The target is the NAD-binding domain of a homoserine dehydrogenase from Desulfovibrionaceae. The site spans helices, strands and adjoining loops, and the binder is an antibody Fv.

Target sequence: MENHNIAIVGLGRIGTSFLEKTLTDDCVMKVKAVCELYDTKGKRMAEESNIQVVELSEIVGLGVKLDVIFDLTGDDNVSRMLRSKLEESGNTYTQVAQNRLARLVWALIADDEYLPDVRKSKSQVYADMLLSGQK

Starting Fv: VH: QVELVQSGAEVKKPGESLKISCKGSGYNIGILFFGWVRQAPGKGLEWMGIISPFFDVLRYSPSFQGQVTISADKSISTAYLQWSSLKASDTAMYYCATTLSEFGPFDYWGQGTLVTVSS VL: DIALTQPASVSGSPGQSITISCTGTSSEIGRYNDVSWYQQHPGKAPKLMIYDDSKRPSGVSNRFSGSKSGNTASLTISGLQAEDEADYYCSSHSSTSKHGVFGGGTKLTVL

A model of the two together, with the target as the first chain:
């Protein structure tokens, strides 16, 4: 029994790619819920795969049924809120993993070459764009 | 650990309103979900809905959405089930139950509230 | 719309093993570990016997075991005793509709 129940918060570019990778038949990460405010490709993908789309507070309400919550929003307020609610509910089991940790996990589980732009830090991508004068 | 005490049996007529209660006490009561389960005479268990003020969750089974109102008063650890206009078909035993997770097991159960609706 | 299917009744003799099935879809049963089983004696509130597909709460006899294969969960009672005569319900939740559901229940008769 090596399946891990996860939730994904934020289904933008990074979150959608992460979700898509978890939907393979042999993935041990079972996505139990997702949270996305906007109509994104990832949100539609979750719905088509019969994965519930829930509010942020409902993510924490799943309690110890979740092993890891991946916060892929890029908004530190989201991770802060998630950790605060977990602490208030007495849940010391469920872990919050942000973008940097999620990218590290991705690097370990993806066996095809990561796109160079996807592997660059946001700071480095942003700096590259400014220096090149890209529109 | 957790104790759930429900309000007493009710005998009502069709068209009357009713609000029954489930008061919880014990470990972690403030962070629990309260669920309501219906059992008509001689029938099986029916999941009605679940509420947690702490997690801002209120969810109904489609069969009961719009048919009942589930609410809670966090300050006294009490959940409620309410009808605005009772029907004879609402005659049933109503259990409250609790869990730590929205889709976790119902660990603790109240004693039940028998509601009888007849002319 | 969402239904967990159980046999209406099963029977067995003291000392035998019996199995009660609970069939749904991957949304309720196959994908996640959310199946619970409840025992209910006449006039009593239900009692949790199995949770998370196969775990037993403290105080529940190891004669009760839960298992799952594909989209069918099973409750097995070994060493059947007269006191096991009761109604048994499976329960889970639907990831698509976000609510819980009980199976229709199974009456166990001990002959």

Binder residues are marked HC (heavy chain) or LC (light chain), and unmarked residues belong to the target. Numbering is sequential along each chain and follows no antibody scheme. All structures and outcomes are computed predictions rather than measurements, and real binding may differ. Each mutant is compared with the parent sequence, the best design up to that point.

## Mutant 1

HC F55Y/LC R31D/LC Y32N alters CDR-H2 and CDR-L1. HC F55 lies against V60, G61 and S89, and its backbone hydrogen-bonds to S57. LC R31 hydrogen-bonds to the backbone of S49 and N50, while LC Y32 rests on V31 and K32 and bonds to the V31 backbone. The mutant is predicted to be a far poorer binder than the parent sequence. No reliable pose emerges, so the loss cannot be traced to one substitution.

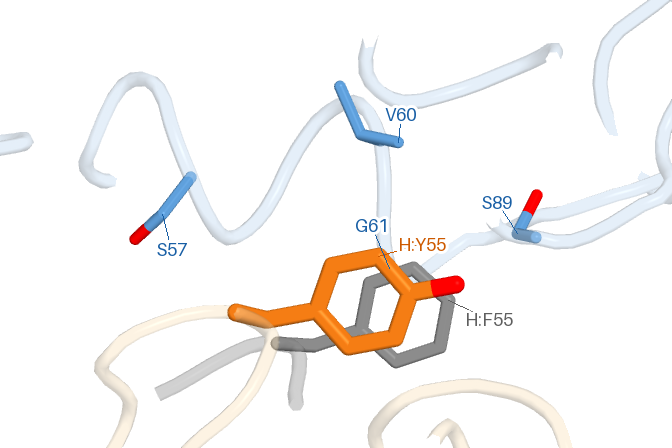
HC F55Y, with the old side chain in gray, the new one in orange and target S57, V60, G61 and S89 in blue. The close-ups each come from a single predicted structure, whose polar contacts are dashed; some don't hold up in repeat predictions, and the text doesn't count them.

## Mutant 2

HC S101I/LC Y32N replaces the CDR-H3 serine that hydrogen-bonds to the L62 backbone and the tyrosine covering V31 and K32. With these substitutions, predicted contact with the target weakens sharply. The binding geometry is uncertain, but isoleucine has no hydroxyl and asparagine no ring, and either loss could matter.

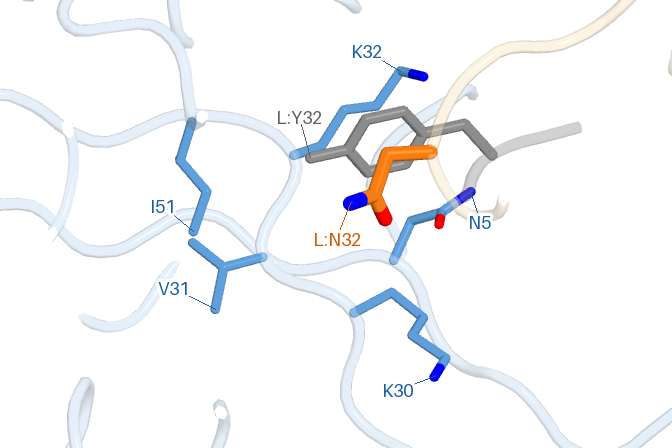
LC Y32N, overlaid on the parent pose, with target N5, K30, V31, K32 and I51.

## Mutant 3

HC F54L/HC F55S/LC R31K replaces the rings lying on E88/S89 and V60/G61/S89, respectively, and the arginine bonded to S49 and N50. All told, this mutant is expected to bind much more weakly. It cannot be placed with confidence. Reduced nonpolar coverage of the helices and loss of the guanidinium group are both possible causes.

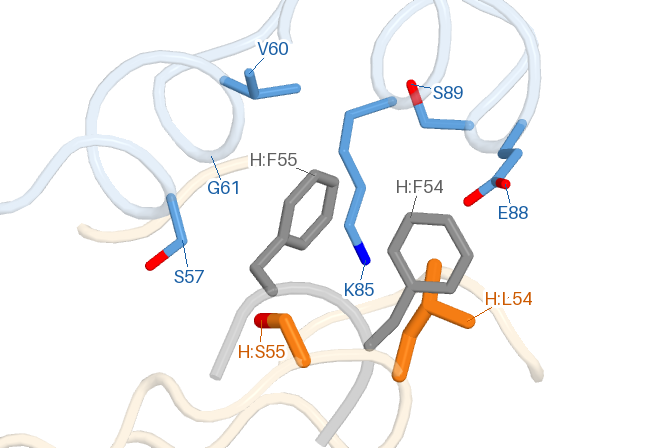
HC F54L/HC F55S, overlaid on the parent pose, with target S57, V60, G61, K85, E88 and S89.

## Mutant 4

HC F54Y/HC F55L/LC R31L changes the same two helix-facing rings and the same backbone-bonding arginine. Owing to these substitutions, the modelled complex weakens greatly. Its arrangement is unresolved and the effects cannot be separated, although leucine at LC 31 cannot form side-chain hydrogen bonds.

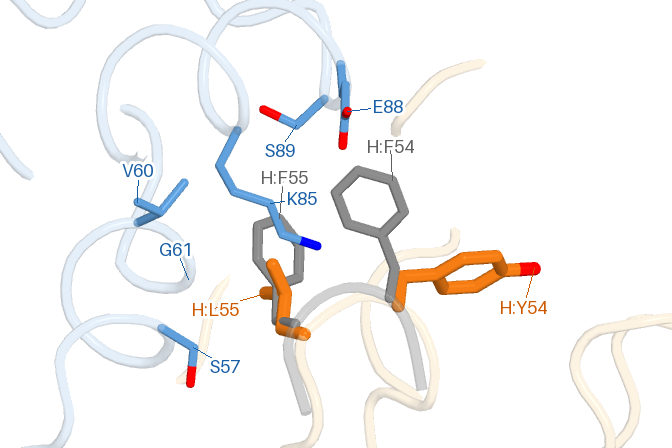
HC F54Y/HC F55L, overlaid on the parent pose, with target S57, V60, G61, K85, E88 and S89.

## Mutant 5

LC D34E lengthens the CDR-L1 acid that forms salt bridges with K32 and K65. The interface is predicted to be less stable afterwards, and no dependable pose is obtained. Since the charge is conserved, the extra methylene probably puts the carboxylate out of register with the two lysines.

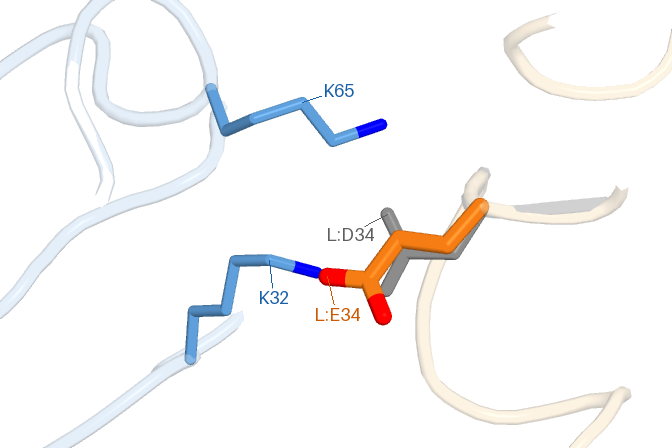
LC D34E, overlaid on the parent pose, with target K32 and K65.

## Mutant 6

HC F55R/LC D34L exchanges the ring on V60, G61 and S89 for a cation, and the acid paired with K32 and K65 for a hydrocarbon. The expected result is a far poorer binder than the parent sequence. Its contacts cannot be assigned, but burying a charge and depriving lysines of a partner could each be costly.

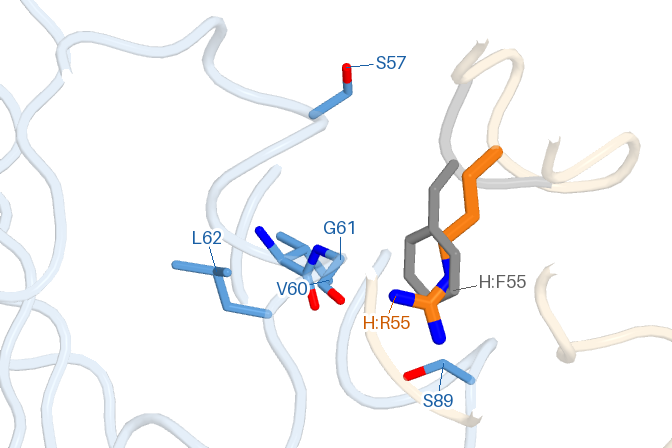
HC F55R, overlaid on the parent pose, with target S57, V60, G61, L62 and S89.

## Mutant 7

HC R59G/HC L100P/LC R31Q affects, in order, a salt bridge to E58, a glancing contact with G61, and the hydrogen bonds to S49 and N50. When these are applied, computed contact with the target weakens severely. No trustworthy structure results. Glycine cannot keep the salt bridge, proline may distort CDR-H3, and glutamine has less reach than arginine.

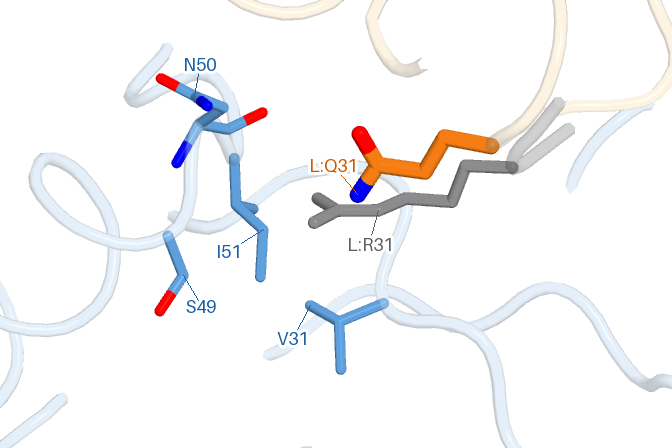
LC R31Q, overlaid on the parent pose, with target V31, S49, N50 and I51.

## Mutant 8

HC S101G/LC R31P replaces two side chains that bond to the target backbone, the first at L62 and the second at S49 and N50. Overall, the mutant is predicted to bind far more weakly, with no well-defined pose. Neither new residue has a side-chain donor, and both may alter loop shape. The starting Fv remains the parent sequence.

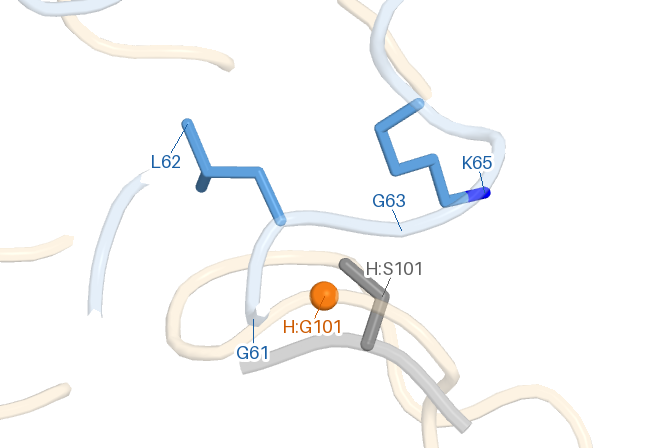
HC S101G with target G61, L62, G63 and K65.

## Mutant 9

HC F103M replaces a CDR-H3 ring that sits against Q52 and L62. Owing to this substitution, the modelled complex strengthens. HC M103 keeps L62 and meets K32 instead of Q52, while the LC S95 backbone gains a hydrogen bond to Q52. A flexible nonpolar chain plausibly fits between L62 and the aliphatic stem of K32 better than a rigid ring. HC F103M is carried forward.

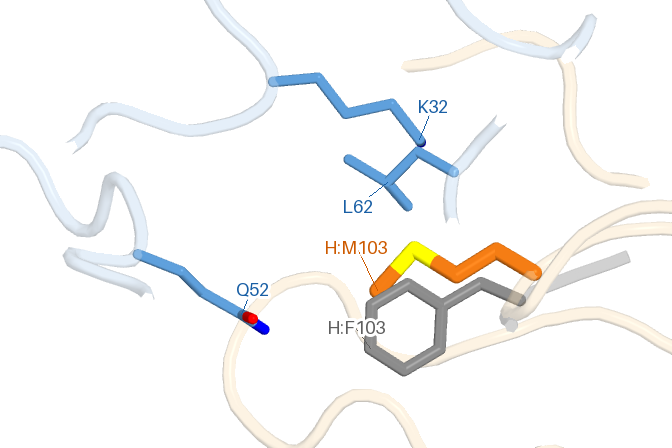
HC F103M with target K32, Q52 and L62.

## Mutant 10

HC E102L/HC G104S also lies in CDR-H3. HC E102 shares a backbone-to-backbone hydrogen bond with G61 and sits near the likewise acidic E58, while HC G104 grazes K65. The resulting interface is predicted to be more stable.

HC L102 preserves the backbone bond and nestles against E58 and L62, whereas HC S104 still only grazes K65. Q52 gains a hydrogen bond from HC R59 and loses the one with LC S95. Replacing charge repulsion with packing is the likeliest explanation, though neither substitution is tested alone. Both join the parent sequence.

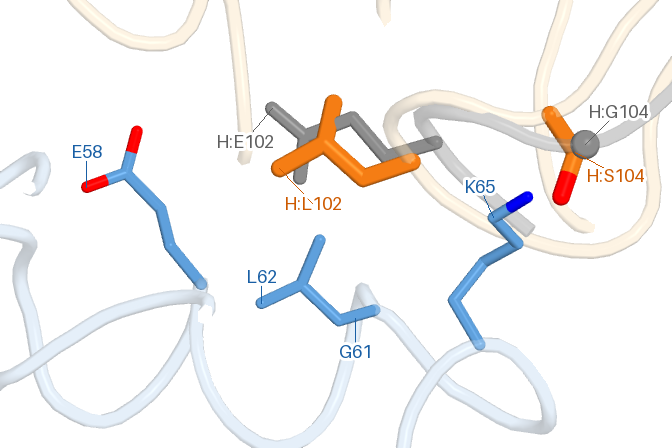
HC E102L/HC G104S with target E58, G61, L62 and K65.

## Mutant 11

HC I29H/HC V57K/LC S95H changes residues that, respectively, touch S89, lean on E58 and hydrogen-bond to the N50 backbone. The prediction is a much poorer binder than the parent sequence. HC H29 still touches S89, and HC K57 retains E58 and adds a salt bridge to E55. LC H95, however, only brushes K32, N50 and Q52, and HC R59 loses its bond to Q52. The lost hydrogen bonds may outweigh the new ion pair, or the lysine may itself be unfavorable.

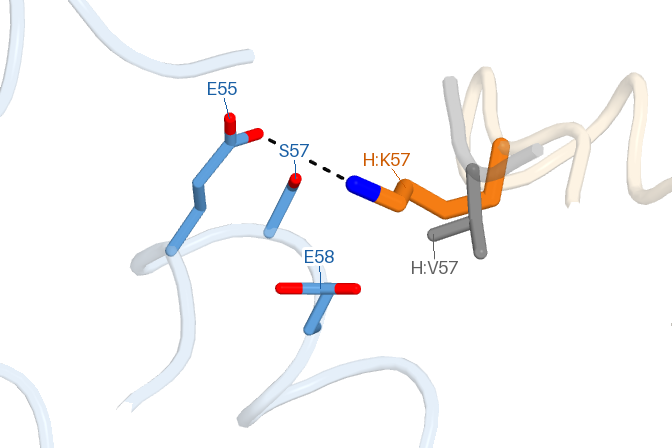
HC V57K with target E55, S57 and E58.

## Mutant 12

HC I31N/LC T96S/LC H99Q involves CDR-H1 and CDR-L3. In the parent sequence, LC T96 rests on N50, while HC I31 and LC H99 make no consistent target contact. Taken together, the substitutions give stronger predicted binding.

HC N31 skims E88 and S89, LC S96 skims N50, and LC Q99 has no steady partner. The HC D56 backbone gains a hydrogen bond to S57, and HC I29 and HC L32 lose their packing against S89. The heavy-chain loops may settle differently, but the contacts do not clearly explain the gain. All three substitutions are carried forward.

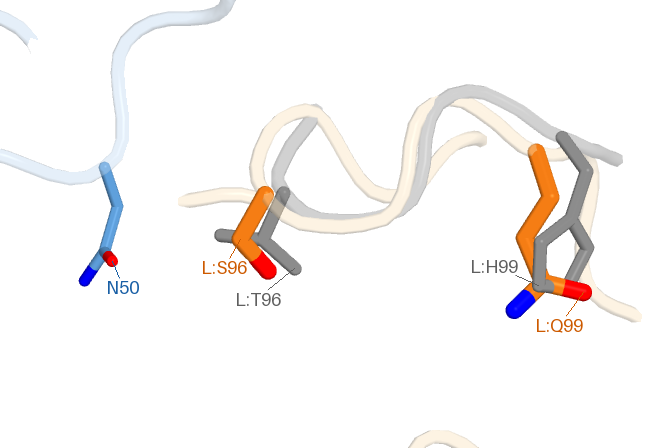
LC T96S/LC H99Q with target N50.

## Mutant 13

HC M103W/LC R31Q replaces the methionine against K32 and L62 and the arginine bonded to the S49 and N50 backbone. As a result of this pair, the computed complex weakens, and the parent sequence is retained.

HC W103 contacts Q52 and L62, as phenylalanine does, and HC L102 leaves E58. LC Q31 keeps the S49 bond but merely rests against N50. New backbone-directed bonds from HC N31 to S89 and LC S95 to N50 apparently do not compensate. Both the bulky ring and the shorter donor may contribute.

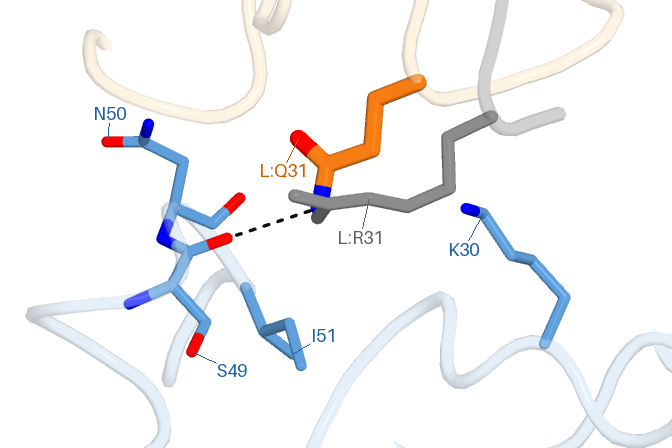
LC R31Q with target K30, S49, N50 and I51.

## Mutant 14

HC V57R changes the CDR-H2 valine that leans on E58. The interface is expected to be far less stable, and the binder has no reliable placement. Together with the lysine in mutant 11, this suggests that a long cation is unsuitable here despite the nearby target acids, perhaps because it crowds or repels HC R59.

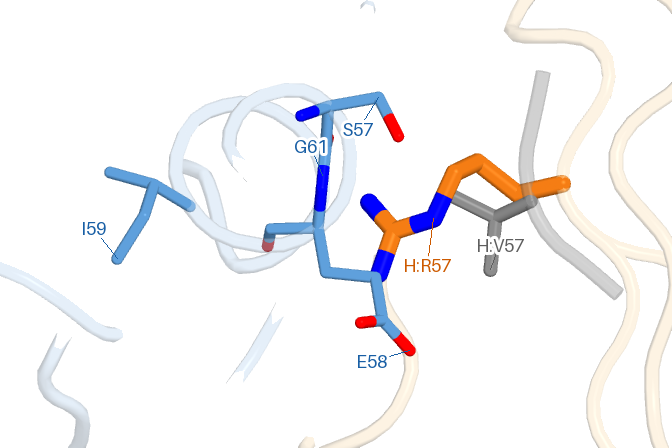
HC V57R, overlaid on the parent pose, with target S57, E58, I59 and G61.

## Mutant 15

LC R31D/LC Y32N replaces the arginine bonded to S49 and N50 and the tyrosine that now covers K30, V31 and K32 while bonding to the V31 backbone. This is predicted to be a poorer binder than the parent sequence and is not kept.

LC D31 makes only marginal contact with K30, and LC N32 bonds to the S49 backbone. LC S95 engages N50 and HC M103 reaches Q52, but HC L102 loses its packing with L62 and LC K98 with Q52. Loss of the CDR-L1 hold on the target strand probably shifts the interface. The penalty is smaller than in mutant 1, which has a different parent and also carries HC F55Y.

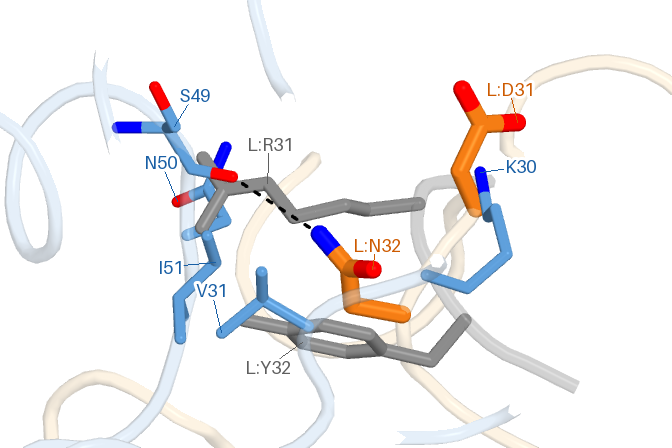
LC R31D/LC Y32N, with the parent overlaid on the mutant pose, beside target K30, V31, S49, N50 and I51.

## Best design and target preferences

Mutant 12 ranks highest, carrying HC I31N/HC E102L/HC F103M/HC G104S/LC T96S/LC H99Q. It is predicted to bind far better than the starting Fv, and its interface is modelled with confidence.

Final sequence: VH: QVELVQSGAEVKKPGESLKISCKGSGYNIGNLFFGWVRQAPGKGLEWMGIISPFFDVLRYSPSFQGQVTISADKSISTAYLQWSSLKASDTAMYYCATTLSLMSPFDYWGQGTLVTVSS VL: DIALTQPASVSGSPGQSITISCTGTSSEIGRYNDVSWYQQHPGKAPKLMIYDDSKRPSGVSNRFSGSKSGNTASLTISGLQAEDEADYYCSSHSSSSKQGVFGGGTKLTVL

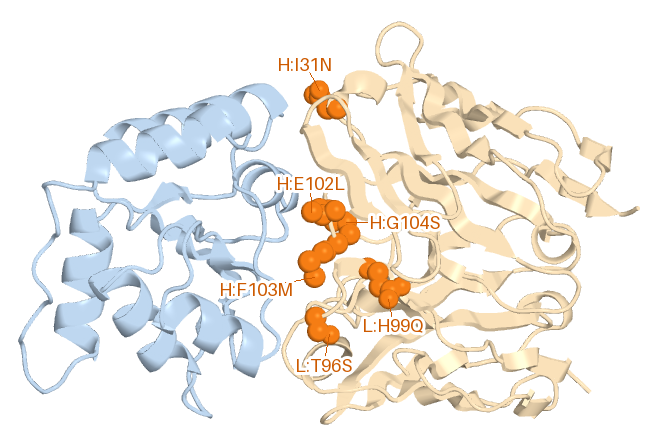
The final complex, with the target in pale blue, the binder in pale orange and side chains that differ from the start as orange spheres.

The predictions favor nonpolar coverage of the target helices: phenylalanines at HC 33, 54 and 55 over V60, G61 and the K85/E88/S89 patch, and leucine at HC 102 and flexible methionine at HC 103 around L62. Charge pairs flank this core, with HC R59 meeting E58, LC D52 meeting K65, and a short aspartate at LC 34 bridging K32 and K65. Exposed target backbone is served by the hydrogen-bonding side chains of HC S101, LC R31, LC Y32 and LC K98.

The predictions disfavor a longer acid at LC 34, a long cation in place of HC V57, an aromatic ring at HC 103 and, probably, an acid at HC 102 beside E58. Every mutant altering HC F54, HC F55, HC R59, HC S101, LC R31 or LC Y32 ranks below its parent, so these residues appear worth preserving, although none is substituted in isolation.